Designing a minibinder for AP complex subunit sigma

How can a small helical protein complement a surface that mixes oily side chains, aromatic rings and charges of both signs? That is the problem posed by this site on AP complex subunit sigma from Decapoda, since covering a polar group strips away water that something must replace.

Target sequence: MMHYLLIASKSGNIQFSHYFTYITPSSRTPIEARVITKCLGAEKDACHFLEDGDHTLIFRWFGPCLFIVAADHTENEIMIYEFLSLYVGALHRYFGKFSERHVLLNIDRLHMVLEEMVVGGELVESSIRNALTPIQVLDTVSSR

Starting binder: NKEELKKEQIERLIRYIEMLLKALKKLIKDAISGAKKPPTAKEFEDVIGLIILYSQRIINVINQ

Predicted starting complex, target first:
Amino acid sequence: MMHYLLIASKSGNIQFSHYFTYITPSSRTPIEARVITKCLGAEKDACHFLEDGDHTLIFRWFGPCLFIVAADHTENEIMIYEFLSLYVGALHRYFGKFSERHVLLNIDRLHMVLEEMVVGGELVESSIRNALTPIQVLDTVSSR
Amino acid sequence: NKEELKKEQIERLIRYIEMLLKALKKLIKDAISGAKKPPTAKEFEDVIGLIILYSQRIINVINQ
Repeated sequence: MMHYLLIASKSGNIQFSHYFTYITPSSRTPIEARVITKCLGAEKDACHFLEDGDHTLIFRWFGPCLFIVAADHTENEIMIYEFLSLYVGALHRYFGKFSERHVLLNIDRLHMVLEEMVVGGELVESSIRNALTPIQVLDTVSSR
Repeated sequence: NKEELKKEQIERLIRYIEMLLKALKKLIKDAISGAKKPPTAKEFEDVIGLIILYSQRIINVINQ
């Protein structure tokens, strides 16, 4: 199962977090700082997997943004690696050009797409079209 | 604590329903006011369908 997804900047500032399993709010900041530091320490595009206690970290750079997923050691790492491509593909399809500003200004949209794709820490929807339907409906009505 | 995760999930789903209710209010206003581009049945169905879907997800989260 996936436990959380993080988006961070090149400078290590957290921009987005989504927890699939409960972590006490007071524990989140130390976890996020440690996890981001570990992933930044790896060479860009040289390493995509790290261990962090009971979790495996799967991480990828997409432009200026670092995407990190923490999952159980028993989880299919390659499937999660490809899930990140699907998620970013959905965001690119929605925003056109993906940037740090889009993340910060559209936190609810990021959550909504992720909640269509992942339920209970498991990938249940791999269709980008289906994952985008809720936010496209909202935008269509808002543009009236 | 499993109950706090449920609370976070429900709070997000409520926010999504609130955004959809605002969208529904806009469709109703456009239909009543005789807007130049009247709402279609599909626009109503899409918005109402999502309100129902997210409401069902709240029920499912409560029952977990």

All structures and binding outcomes here are computational estimates, and none has been measured. Mutations are always in the binder, and each mutant is made from and compared with the parent sequence, the best design so far.

1. True or false: A23L, at a first-helix alanine resting against target V141, weakens binding? Result: True, predicted binding falls sharply. No reliable bound structure emerges, but the alanine may occupy a space too tight for leucine.

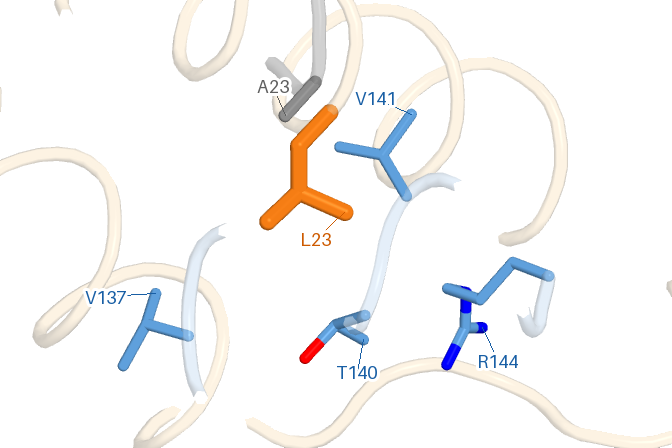
A23L beside target V141 and R144, with the old side chain gray, the new one orange and target residues blue. These views use one predicted model apiece and draw its polar contacts as dashes; the text follows the consensus of the predictions, so the two can differ.

2. Binder Y16, in the first helix, lies against target M112 and E115 and hydrogen-bonds to the latter. Is Y16L likely to hurt? Result: Yes, it is predicted to hurt badly. The mutant cannot be placed with confidence, and leucine perhaps lacks the ring's reach and broad face.

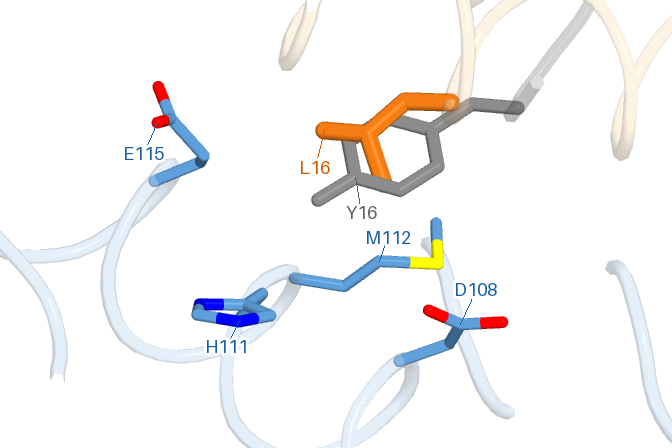
Y16L with target H111, M112 and E115.

3. What is M19V likely to do, given that this first-helix methionine touches target M112 and L138? Result: It diminishes predicted binding. The bound arrangement is uncertain. Valine is short and branches next to the backbone, so it may reach less far and suit the helix less well.

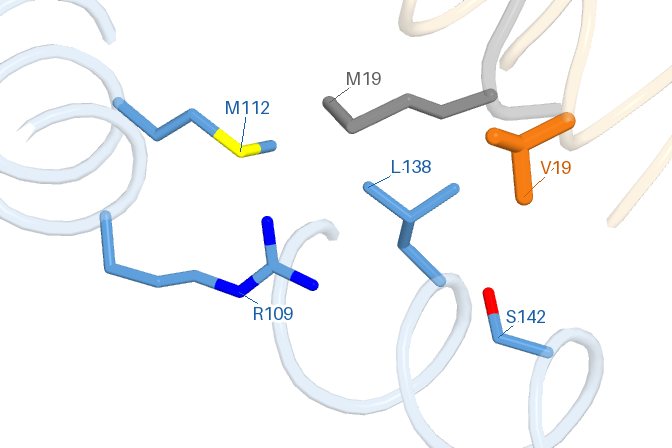
M19V with target M112 and L138.

4. Binder R12, in the first helix, contacts target H111 and forms a salt bridge with target E115. Which binds more strongly, R12K or the parent sequence? Result: The parent sequence, by a wide predicted margin. No dependable complex emerges. Lysine keeps the charge, which suggests that arginine's flat, hydrogen-bonding tip also matters.

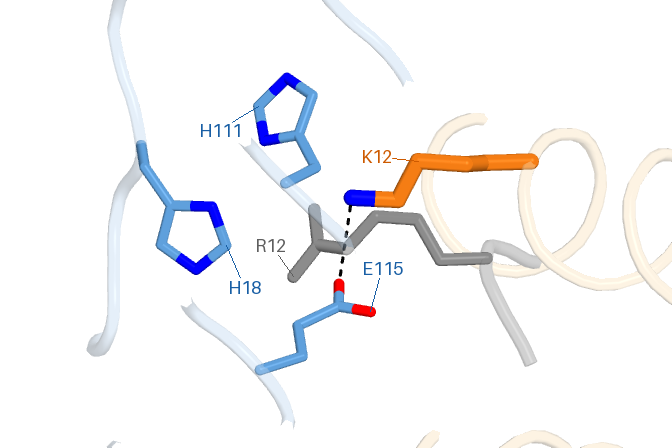
R12K with target H18, H111 and E115.

5. E43D shortens a second-helix acid paired with target R144. Where does this mutant stand? Result: Behind the parent sequence in predicted binding. The salt bridge survives, so the contacts do not explain the loss.

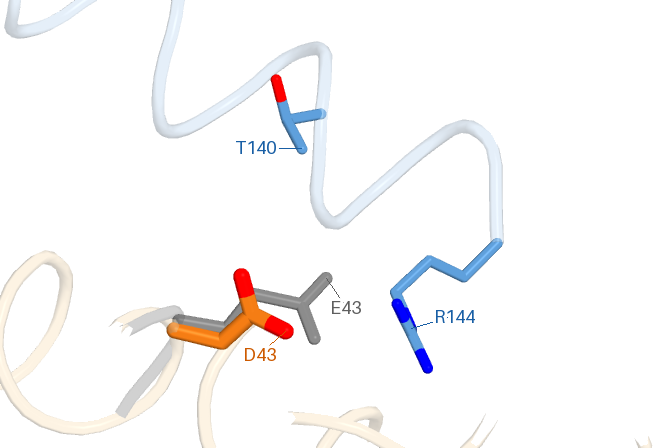
E43D with target T140 and R144.

6. Binder N1, in the opening loop, touches target Y22, while binder D46, in the second helix, touches target V137. What would you expect from N1L with D46I? Result: Expect much weaker binding. With no trustworthy structure and both mutations made together, neither can be singled out.

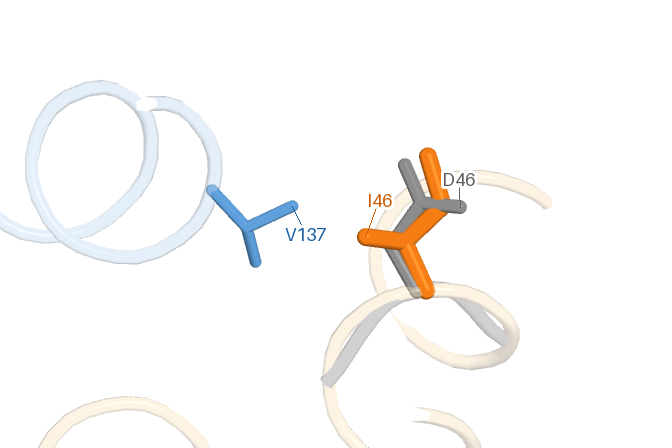
D46I near target V137, with the mutant laid onto the parent sequence's pose.

7. Binder L5, early in the first helix, sits against target loop residues F20, T21 and Y22. True or false: L5W weakens binding? Result: False, predicted binding becomes much stronger, and this mutant becomes the parent sequence. Tryptophan meets the same residues, and binder E4 gains a hydrogen bond to target Y22. The large ring probably covers the loop more fully.

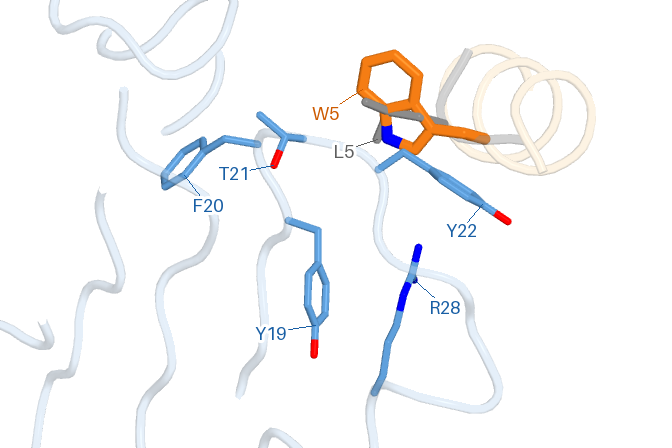
L5W with target F20, T21 and Y22.

8. The backbone of binder N1 now hydrogen-bonds to target Y22. Is N1H likely to harm the interaction? Result: No, predicted binding stays about the same, and N1 is kept. Histidine rests against that tyrosine, perhaps trading one modest contact for another.

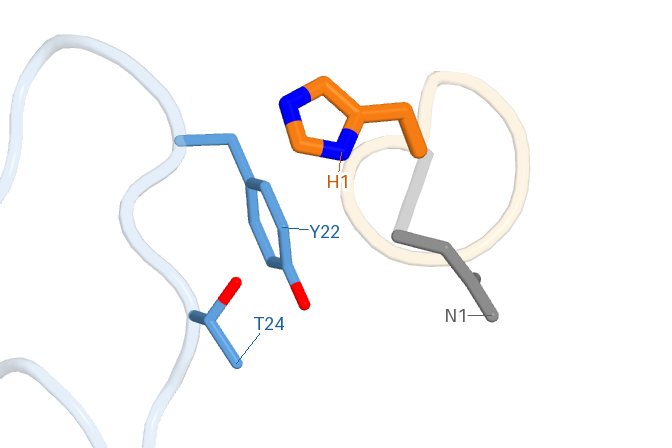
N1H with target Y22 and T24.

9. What is L50V likely to do, where the second helix meets target P134 and V137? Result: It greatly diminishes predicted binding. Valine touches both residues, but binder K26 loses target V141 and R144, and binder D30 loses its salt bridge to that arginine. New contacts appear, including binder V47 with target V141. The shorter side chain may make the helices settle less favorably.

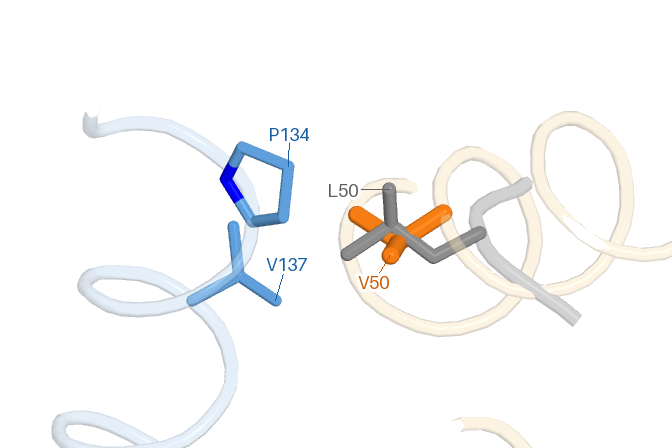
L50V with target P134 and V137.

10. N1E puts an acid at the position whose backbone bonds to target Y22. Does the mutant or the parent sequence bind more strongly? Result: Neither, as they are predicted to be equivalent, and N1 stays. Glutamate only grazes the tyrosine, suggesting that this contact contributes little.

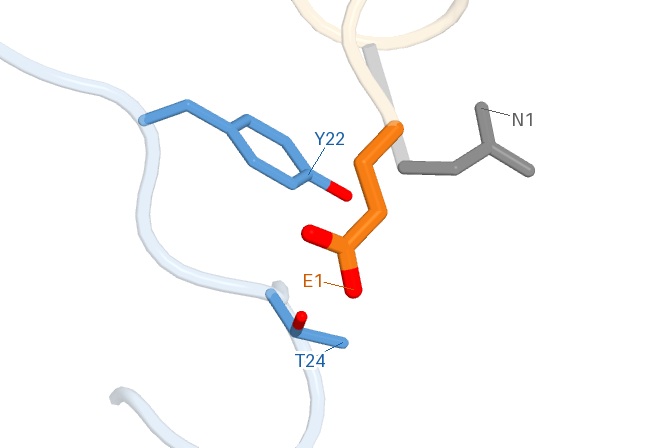
N1E with target Y22 and T24.

11. Binder E8, in the first helix, forms a salt bridge with target R28. Where does E8D stand? Result: Behind the parent sequence in computed binding. The bridge remains, but distant binder K26 loses contact with target V141. Holding the pair with a shorter acid may shift the helix.

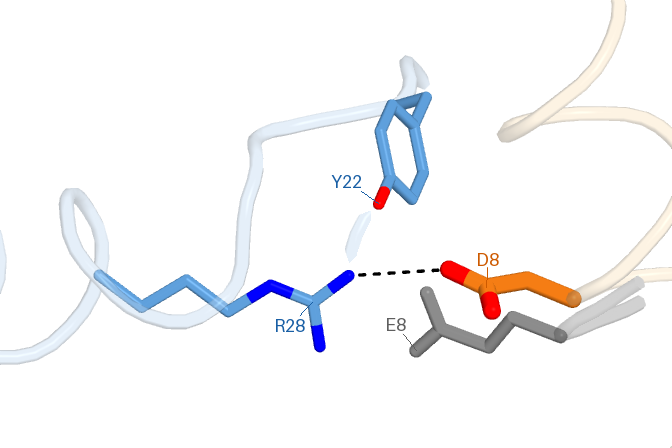
E8D with target Y22 and R28.

12. What would you expect from N1V, which places a nonpolar side chain where the backbone bonds to target Y22? Result: Expect roughly unchanged binding, so N1 remains. Valine lies against the tyrosine. This position's tolerance hints that D46I caused the loss in mutant 6, although neither of those mutations is tested alone.

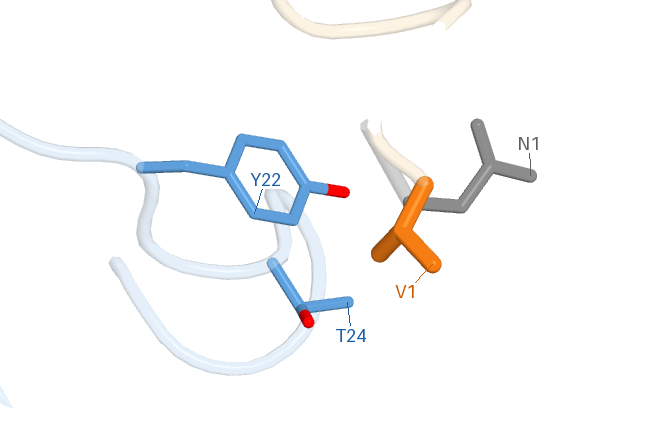
N1V with target Y22 and T24.

13. Binder L53, in the second helix, makes no consistent target contact. True or false: L53K weakens binding? Result: False, predicted binding strengthens, and L53K joins L5W in the parent sequence. Lysine forms a salt bridge with target E116, the likely source of the gain. Binder R57 also gains a hydrogen bond to the backbone of target E115, while binder Y16 loses its bond to that residue and binder R12 leaves target H111.

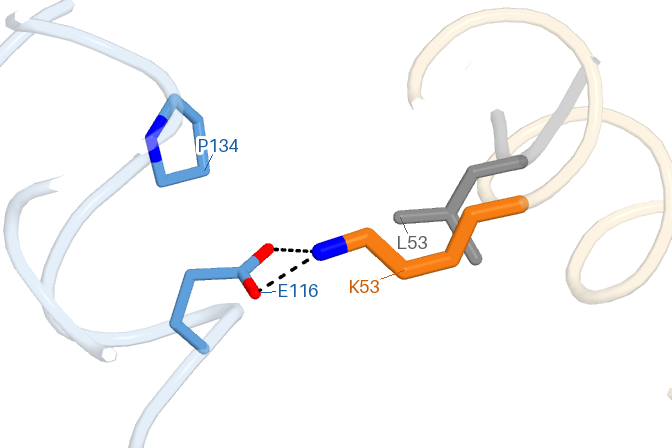
L53K with target E116 and P134.

14. Binder Y16 now lies against target H111, M112 and E115, and binder M19 against target M112 and L138. Are Y16F and M19L together likely to hurt? Result: No, they are predicted to help, and both enter the parent sequence. Phenylalanine keeps the tyrosine's partners, leucine touches target D108 and L138, and binder R12 gains packing and a hydrogen bond with target H18. The hydroxyl may be dispensable and leucine may fit well, but the credit cannot be divided.

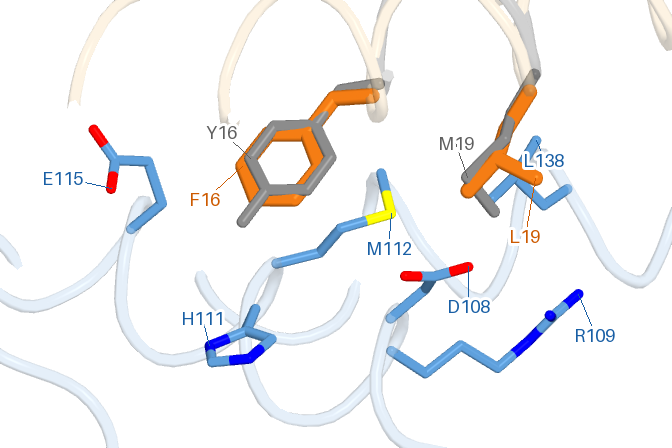
Y16F and M19L with target D108, H111, M112, E115 and L138.

15. Binder W5 now spans target Y19, F20, T21 and Y22. What is the reversal W5L likely to do? Result: It diminishes predicted binding, so W5 stays. Leucine reaches only target T21 and Y22, and hydrogen bonds vanish from binder E4 to target Y22 and from binder R12 to the backbone of target Y19. The larger ring seems to steady neighboring contacts too.

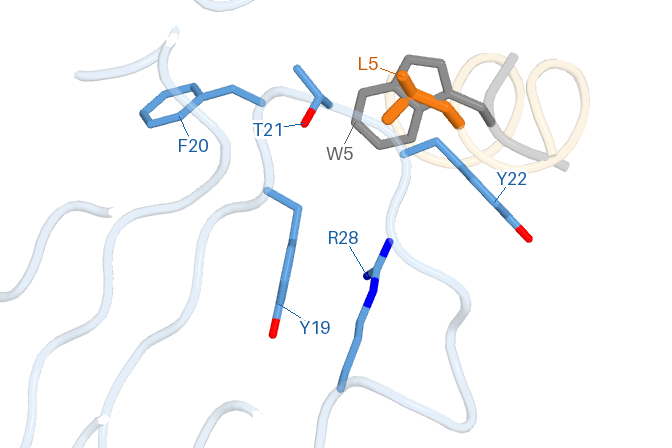
W5L with target Y19, F20, T21 and Y22.

16. In the first helix, binder R15 pairs with target D108, and binder F16 covers target H111, M112 and E115. Which binds more strongly, R15K with F16V or the parent sequence? Result: The parent sequence is predicted to be far stronger. Lysine finds no lasting partner, valine retains only target M112, and binder N1, R12 and L13 also lose contacts. Both the missing salt bridge and the missing ring could contribute.

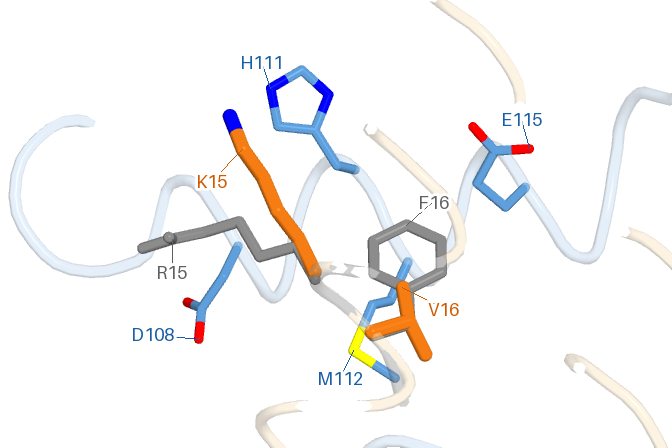
R15K and F16V with target D108, H111, M112 and E115.

17. L13Y replaces a first-helix leucine that touches target E115. Where does this mutant stand? Result: Level with the parent sequence in predicted binding, so L13 is kept. Tyrosine adds a hydrogen bond to that glutamate, which may only repay the cost of displacing water.

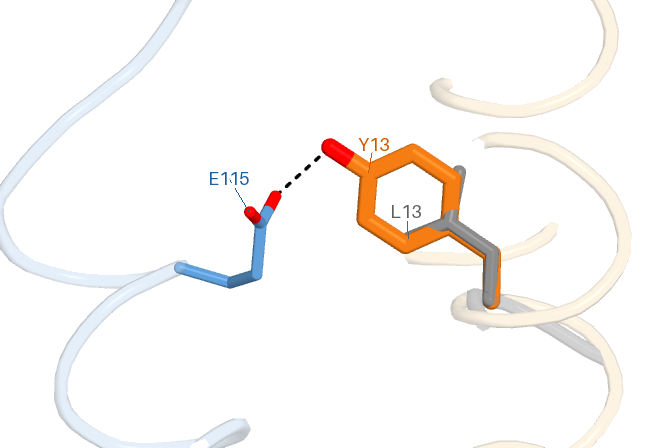
L13Y with target E115.

18. Binder R12 now hydrogen-bonds to target H18 and the backbone of target Y19, and pairs with target E115. What would you expect from R12Y? Result: Expect weaker binding, so R12 stays. Tyrosine rests against target H18 and H111 but makes none of those polar links, and binder L13 loses target E115. Packing alone apparently cannot replace arginine's network.

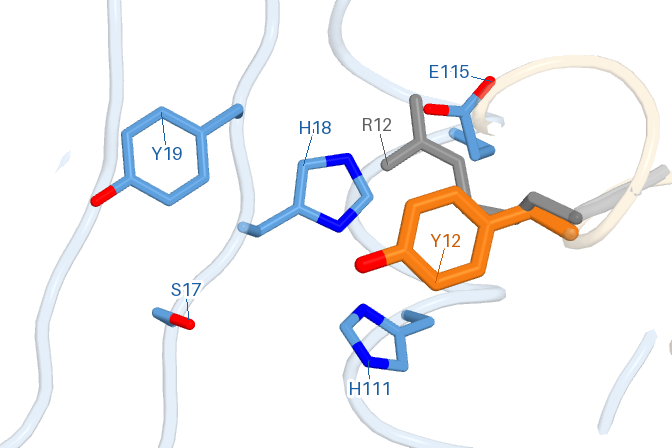
R12Y with target H18, Y19, H111 and E115.

The best design overall carries L5W, Y16F, M19L and L53K. It is predicted to bind far better than the starting binder, through a confidently modelled interface.

Final binder: NKEEWKKEQIERLIRFIELLLKALKKLIKDAISGAKKPPTAKEFEDVIGLIIKYSQRIINVINQ

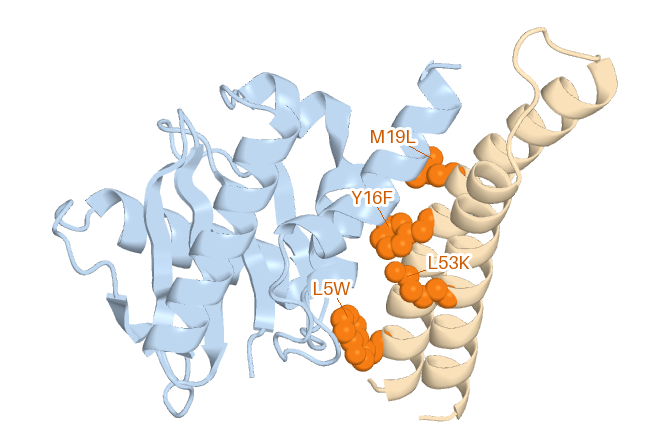
The whole final complex, with the target pale blue, the binder pale orange and side chains that differ from the start as orange spheres.

What does this target want from a binder? For packing, the predictions favor tryptophan at binder position 5, against target Y19 to Y22, and an aromatic ring at 16, against target H111, M112 and E115. They favor leucine over valine at 50, beside target P134 and V137, and a small residue at 23, facing target V141. At 19, next to target L138, methionine serves, as does leucine when paired with binder F16.

Around that packing, the predictions favor long, complementary charges: binder R12 for target E115, binder K53 for target E116, and binder E8 and E43 for target R28 and R144, respectively. Binder R15, facing target D108, and binder D46 are prudent to keep, although each is changed only in a double mutant. Binder position 1 accepts varied side chains, and 13 accepts leucine or tyrosine.

The predictions argue against bulk at binder position 23, smaller aliphatic side chains at 5, 16 and 50, and valine at 19. They also disfavor swaps that keep the charge but change its reach or shape, such as aspartate at 8 or 43 and lysine at 12.